The starting design is a nanobody (VHH) modelled against an RcnB family protein from Sphingomonas rhizophila. Every structure and binding outcome here is a computational prediction, and none comes from an experiment.

Target: MSRVFRETRRDMTVRDRWNSDWRNDRRYDWRRYRDYNRSLFYLGSYYDPFGYGYNRFQIGWSLWPSYYGQNYWINDPWQYRLPPAYGPYRWVRYWDDALLVNVYTGEVVDVLYSFFW

Starting binder: QVQLQESGGGLVQAGGSLRLSCAASGRTSSLKVMGWFRKAPGKEREFVAAIPLRGDSTYYADSVKGRFAFSRDNAKNTVYLQMNSLKPEDTAVYYCVATRNPFNIGVSENHYDYWGQGTQVTVSS

Predicted structure:
Amino acid sequence: MSRVFRETRRDMTVRDRWNSDWRNDRRYDWRRYRDYNRSLFYLGSYYDPFGYGYNRFQIGWSLWPSYYGQNYWINDPWQYRLPPAYGPYRWVRYWDDALLVNVYTGEVVDVLYSFFW
Amino acid sequence: QVQLQESGGGLVQAGGSLRLSCAASGRTSSLKVMGWFRKAPGKEREFVAAIPLRGDSTYYADSVKGRFAFSRDNAKNTVYLQMNSLKPEDTAVYYCVATRNPFNIGVSENHYDYWGQGTQVTVSS
Repeated sequence: MSRVFRETRRDMTVRDRWNSDWRNDRRYDWRRYRDYNRSLFYLGSYYDPFGYGYNRFQIGWSLWPSYYGQNYWINDPWQYRLPPAYGPYRWVRYWDDALLVNVYTGEVVDVLYSFFW
Repeated sequence: QVQLQESGGGLVQAGGSLRLSCAASGRTSSLKVMGWFRKAPGKEREFVAAIPLRGDSTYYADSVKGRFAFSRDNAKNTVYLQMNSLKPEDTAVYYCVATRNPFNIGVSENHYDYWGQGTQVTVSS
């Protein structure tokens, strides 16, 4: 097979924008899953790339690229019952939060506060 | 109080280069990010680039990526915008900007606390 299967890149128009509908999908009931799997959500110390403390990042912010460097990626979102990130999006750790970030623009398009311990 | 002074603007032919400088003075220890906006006639102010004063990140507007390079000299409280492969559409007044907010790049002009007087860049065809 000469082709590598990969997730289809999508045009980032209105119809391809990320939305929060996954939160109603029973496959991604992370709150219940976390209650039964508490030790999995302990990630250990977080080190801010600029040496700053926590700030509550908001949807619509454009982050510095250092905040979504590969060291901060959640490589297997399913491990935490998060939906797969597709196209330009990647789930990243920020302190105890999980952020969904567009890695081409830095835009935060979804956020789960206090997701980890 | 923080004052920002731009320099290095001027007239250049298309395809040419200019290097803008912005020196910060006053109470500069609170600054976390510096950047550039530009205003062309008949257009709104447009974000060009931003650089945090720590780390190695730099963020560019899509219209200037690959042509402009932003750097800083923290010892001199000065940032530099090297503008290469200039096009007539780059003609504008370029404003140095700064903010105390280190977290959000802030491509909106409302995120920046301090603004310079501006320097004219004119690119002839």

Residues are numbered sequentially along each chain, not by an antibody scheme. The binder sits on an aromatic patch of strands and loops. In its CDR3 loop, P102 rests on target Y52, F103 on target Y52, N55 and F57, and N104 on target W61, while I105 pairs its backbone with that of target S62. CDR1 and CDR2 lie against target F50, Y52 and W64. This design is the first reference, and any variant that improves on the reference replaces it.

## Variant 1: P52N

With P52N, the binder is predicted to grip the target better. This CDR2 asparagine lies against target F50 and W64, as the proline did. Binder S57 trades a hydrogen bond to target S66 for packing on W64, and binder F103 gains contact with target W61. Removing the rigid proline may let the loops settle differently. The swap is kept.

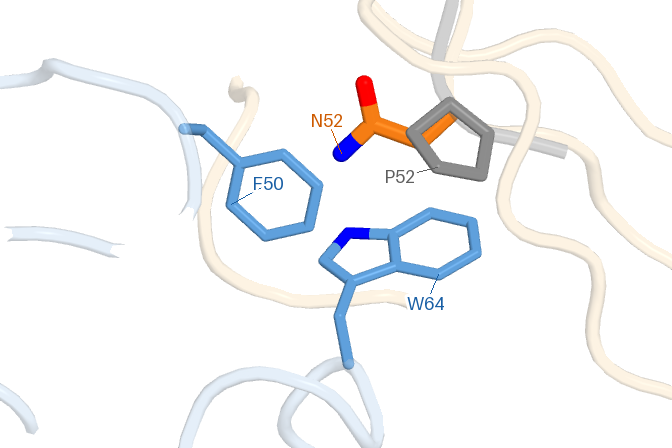
P52N beside target F50 and W64, with the old side chain gray, the new one orange and target residues blue. Each close-up shows one of several predicted models, with close polar atoms joined by dashes; the text goes by what most predictions agree on, which may be fewer bonds.

## Variant 2: V33T

Set against the reference, V33T is predicted to outperform it. The CDR1 valine rested on target W64, whereas threonine, similar in shape but more polar, only grazes it. The contacts do not explain the gain. T33 is carried forward.

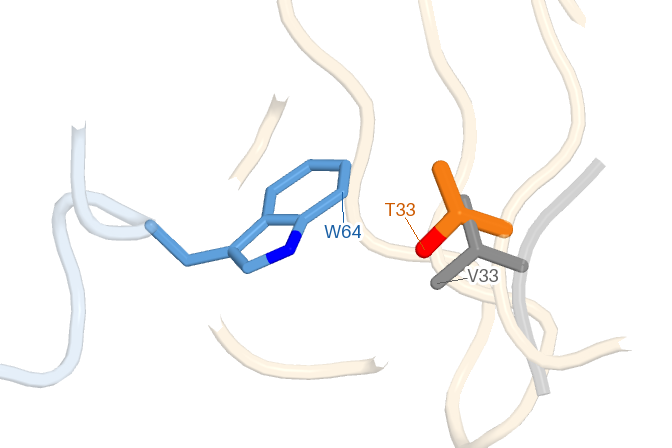
V33T beside target W64.

## Variant 3: Y59R, N101S, F103S

Together, Y59R, N101S and F103S are expected to bind far more loosely than the reference, and no reliable pose emerges. Binder F103 nestled among target Y52, N55, F57, W61 and Y67, while Y59 and N101 only brushed the target. Losing that phenyl ring is a plausible cause, but the swaps cannot be separated. None is kept.

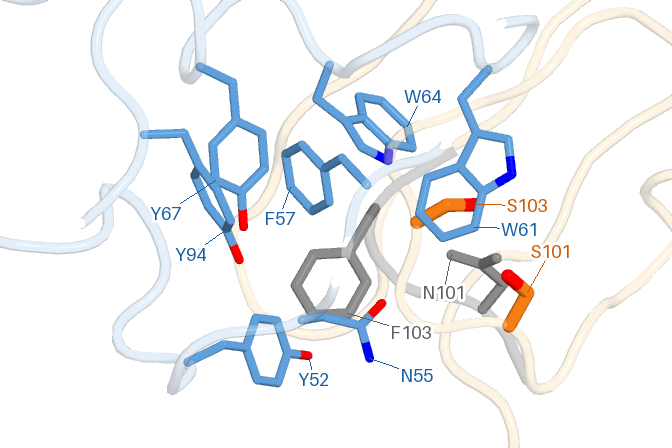
F103S and N101S laid onto the earlier pose, with target residues including Y52, F57, W61 and Y67.

## Variant 4: N104A

With N104A, the modelled grip is worse. The asparagine lay on target W61 and hydrogen-bonded to the backbone of S62. Alanine still touches W61 and makes a backbone hydrogen bond to target W64, but the missing side-chain bond may matter more. The reference stands.

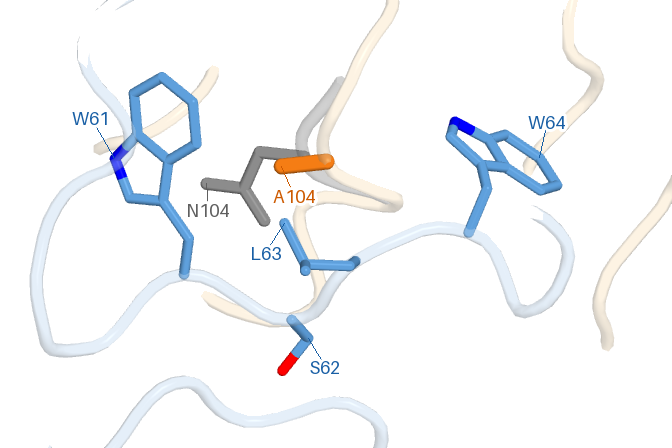
N104A with target W61, S62, L63 and W64.

## Variant 5: P102L

P102L is predicted to fall far short of the reference. The proline lay against target Y52, its backbone hydrogen-bonded to target W64; with leucine, the binder cannot be placed with confidence. Proline restricts the backbone, so it may hold CDR3 in shape.

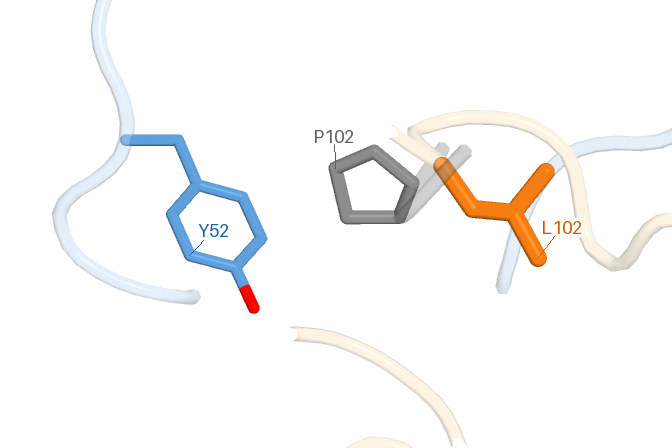
P102L beside target Y52.

## Variant 6: Y59F, P102M, I105V

Combining Y59F, P102M and I105V gives much looser computed binding and an uncertain pose. Binder Y59 only skimmed the target, but P102 met target Y52, and I105 covered target L63 and W64. Losing the proline again is a likely contributor, though the shorter valine or missing tyrosine hydroxyl could also matter. All are dropped.

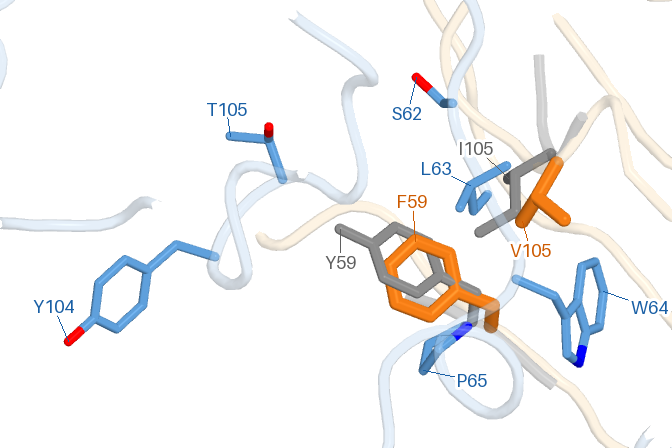
I105V and Y59F with target S62, L63, W64, P65, Y104 and T105.

## Variant 7: N104S

With N104S, the binder is predicted to hold the target less well. Serine preserves the hydrogen bond to the target's S62 backbone and adds a backbone bond to W64, but loses the packing on W61. Alanine and serine each retain only part of what asparagine does, which may be why neither suffices alone.

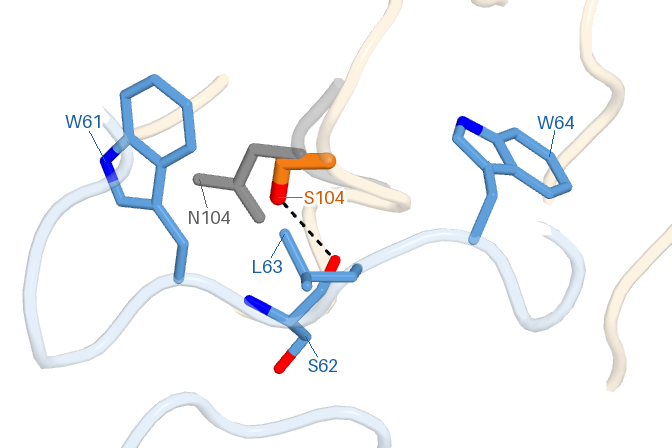
N104S with target W61, S62, L63 and W64.

## Variant 8: N101K

N101K underperforms the reference by a wide margin in the prediction, leaving no trustworthy pose. This CDR3 asparagine hardly touched target W61, so its contacts do not explain the loss. A long, charged lysine might disturb the loop itself.

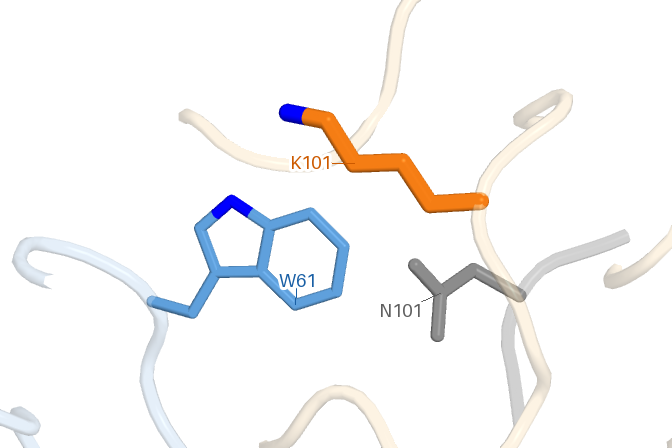
N101K beside target W61.

## Variant 9: S57G

S57G is expected to be looser than the reference. The CDR2 serine leaned on target W64, which glycine scarcely reaches. Lost packing and a more flexible backbone could both contribute, and S57 stays.

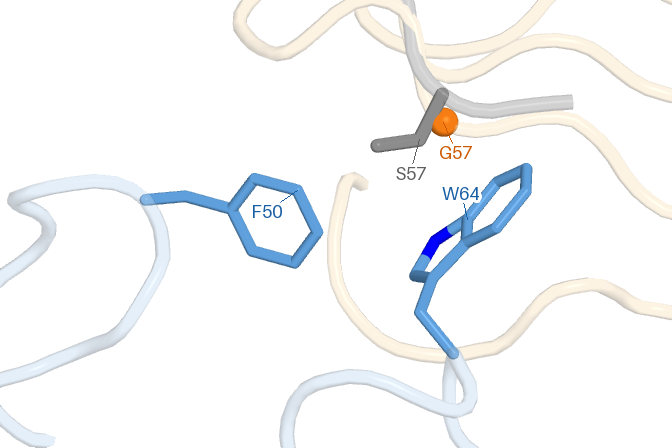
S57G with target F50 and W64.

## Variant 10: N52V

With N52V, the predicted grip is far worse, and the binder's placement becomes uncertain. Binder N52 sat against target W64. Valine is nonpolar and branches close to the backbone, either of which may suit this part of CDR2 poorly.

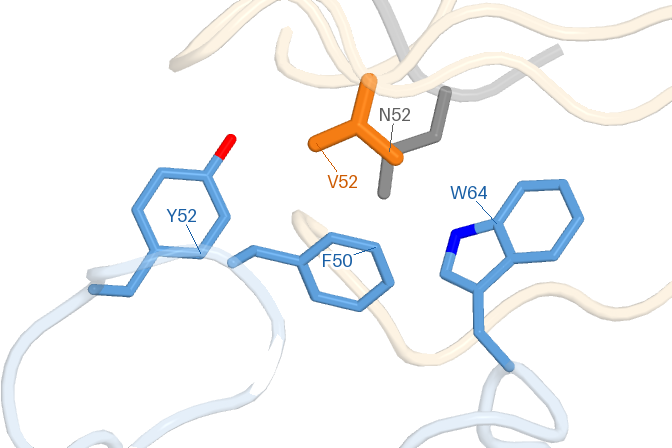
Binder N52V with target F50, Y52 and W64.

## Variant 11: P102I

Compared with the reference, P102I is computed to do far worse. No dependable pose remains to show whether isoleucine inherits the proline's contacts with target Y52 and W64. As with leucine, hydrophobic bulk seems a poor substitute for the ring.

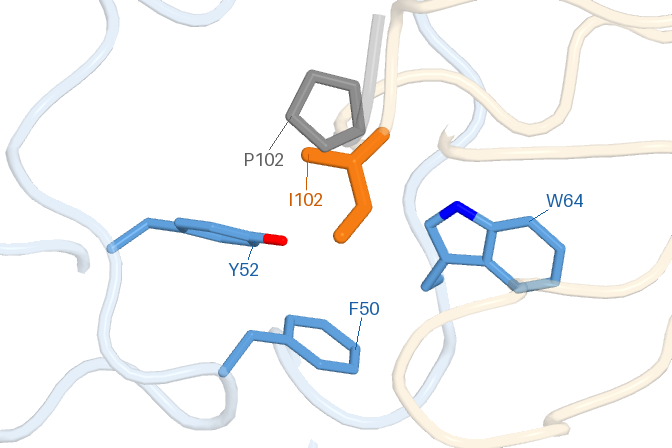
P102I with target F50, Y52 and W64.

## Variant 12: N104A, I105F, H111F

Together, N104A, I105F and H111F are predicted to bind far more tightly than the reference. Binder A104 touches target W61 and L63. F105 keeps the backbone pairing with target S62 and covers S62 and W64, where isoleucine covered L63 and W64. F111 reaches target W61, whereas histidine had no lasting contact.

Elsewhere, binder R54 gains a hydrogen bond to target Y52, Y59 settles on target T105 and N101 on target W61, while P102 loses its backbone bond to target W64. The new phenyl rings plausibly suit the target's broad tryptophan surfaces. No single swap can take the credit, and N104A was unfavorable alone. All three are carried forward.

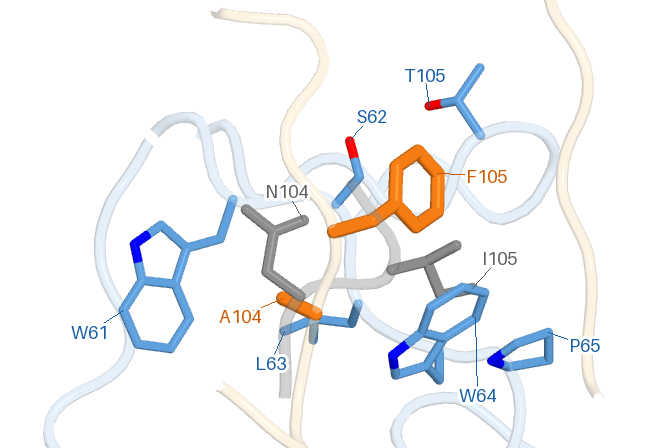
I105F and N104A with target W61, S62, L63, W64, P65 and T105.

## Variant 13: P102I

With P102I on the updated reference, the modelled grip is again far worse. Isoleucine touches target Y52 and restores the backbone bond to W64, but binder R54 loses its packing on target F50 and its hydrogen bond to Y52. The proline may therefore also help CDR2 sit well.

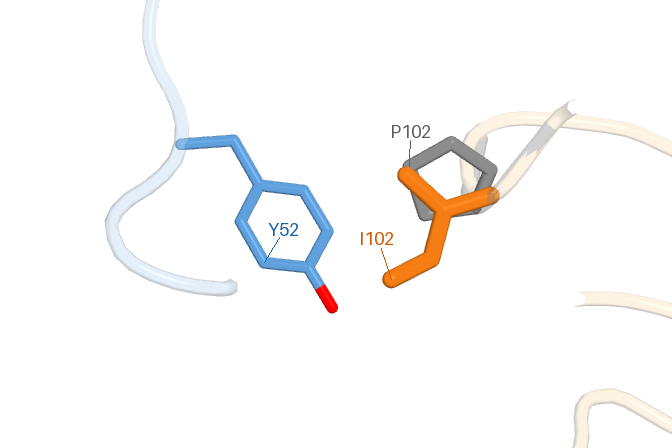
P102I beside target Y52.

## Variant 14: N52Y

N52Y is predicted to trail the reference by a long way. The binder's tyrosine keeps the contact with target W64 and adds one with F50, so contacts alone do not explain the result. The large ring may be hard to accommodate, and N52 stays.

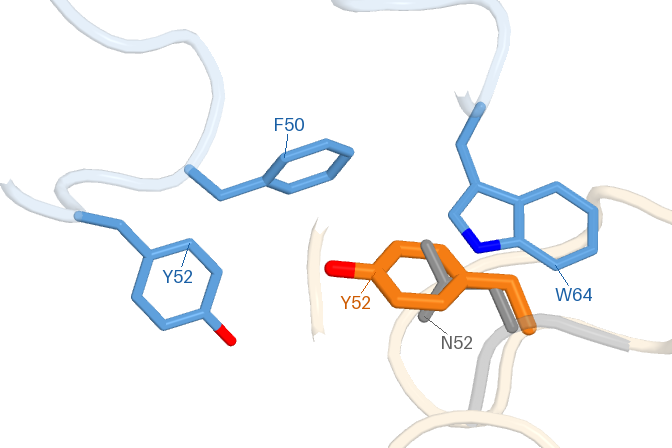
Binder N52Y with target F50, Y52 and W64.

## Variant 15: V107R

V107R is expected to be tighter than the reference. This CDR3 valine made no persistent contact, whereas arginine hydrogen-bonds to target S62. Its length probably brings a hydrogen-bond donor within reach of this polar spot among the aromatics. R107 is kept.

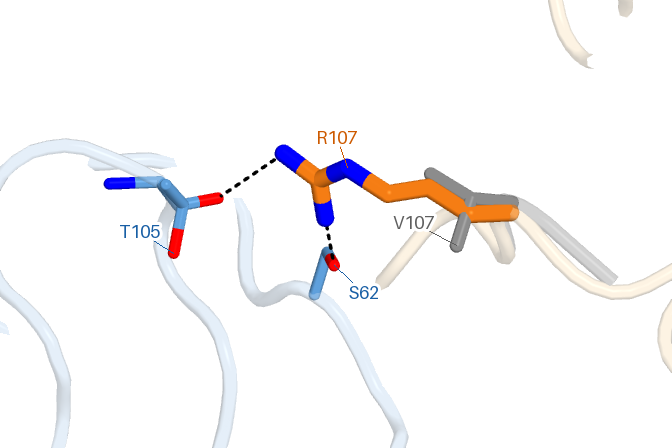
V107R with target S62 and T105.

## Variant 16: F105G

With F105G, the binder is predicted to grip far worse and has no well-defined pose. Glycine removes the ring that covered target S62 and W64. It could still pair its backbone with S62 in principle, but its flexibility may make that pairing harder to hold.

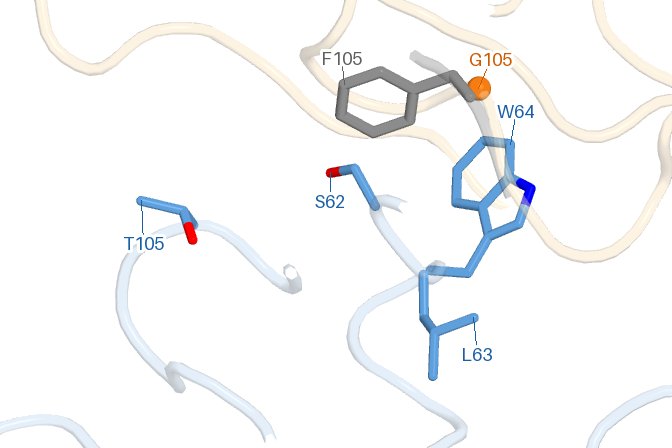
F105G with target S62, L63, W64 and T105.

## Variant 17: N101Y, F103L, F105H

As a set, N101Y, F103L and F105H fall far below the reference in predicted binding, with no reliable placement. Tyrosine adds bulk beside target W61, leucine removes the ring lodged among the target's aromatics, and histidine brings a more polar ring to the position by target W64. Any of these could contribute, and none is kept.

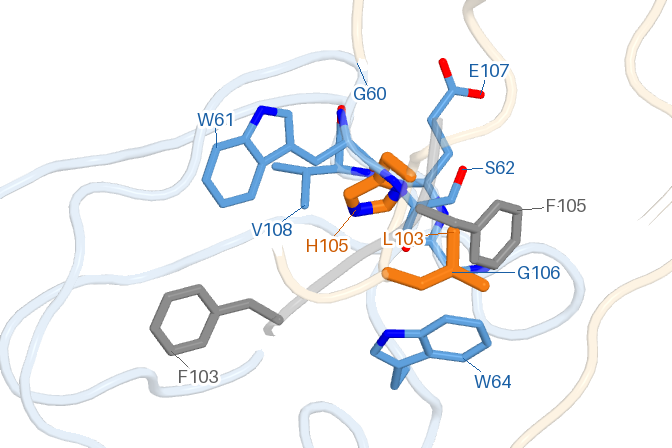
F103L and F105H laid onto the earlier pose, with target residues including W61, S62 and W64.

## The resulting design

The best design is variant 15, which carries V33T, P52N, N104A, I105F, V107R and H111F. It is predicted to bind far better than the start, with a confidently modelled interface.

Final binder: QVQLQESGGGLVQAGGSLRLSCAASGRTSSLKTMGWFRKAPGKEREFVAAINLRGDSTYYADSVKGRFAFSRDNAKNTVYLQMNSLKPEDTAVYYCVATRNPFAFGRSENFYDYWGQGTQVTVSS

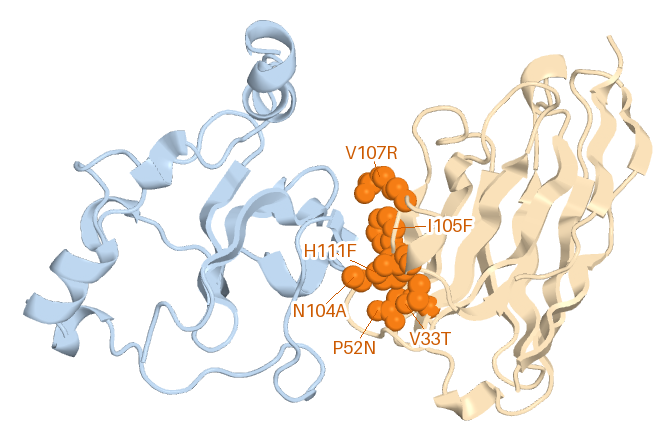
The final complex, with the target pale blue, the binder pale orange and side chains that differ from the start as orange spheres.

## What this target wants

The predictions favor a CDR3 that pairs its backbone with target S62 and W64 while covering the surrounding aromatics. On the binder, that means proline at 102 against target Y52, and phenylalanines at 103, 105 and 111, although 103 and 111 were changed only in combinations. Alanine at 104 is favored in company with F105 and F111; without them, asparagine does better. Arginine at 107 adds a hydrogen bond to target S62.

Outside CDR3, the predictions prefer modest polar side chains, namely binder T33, N52 and S57, the last two resting on target W64. They argue against replacing binder P102, putting valine or tyrosine at 52, lysine at 101, or glycine at 57 or 105, and against combinations that remove the F103 ring.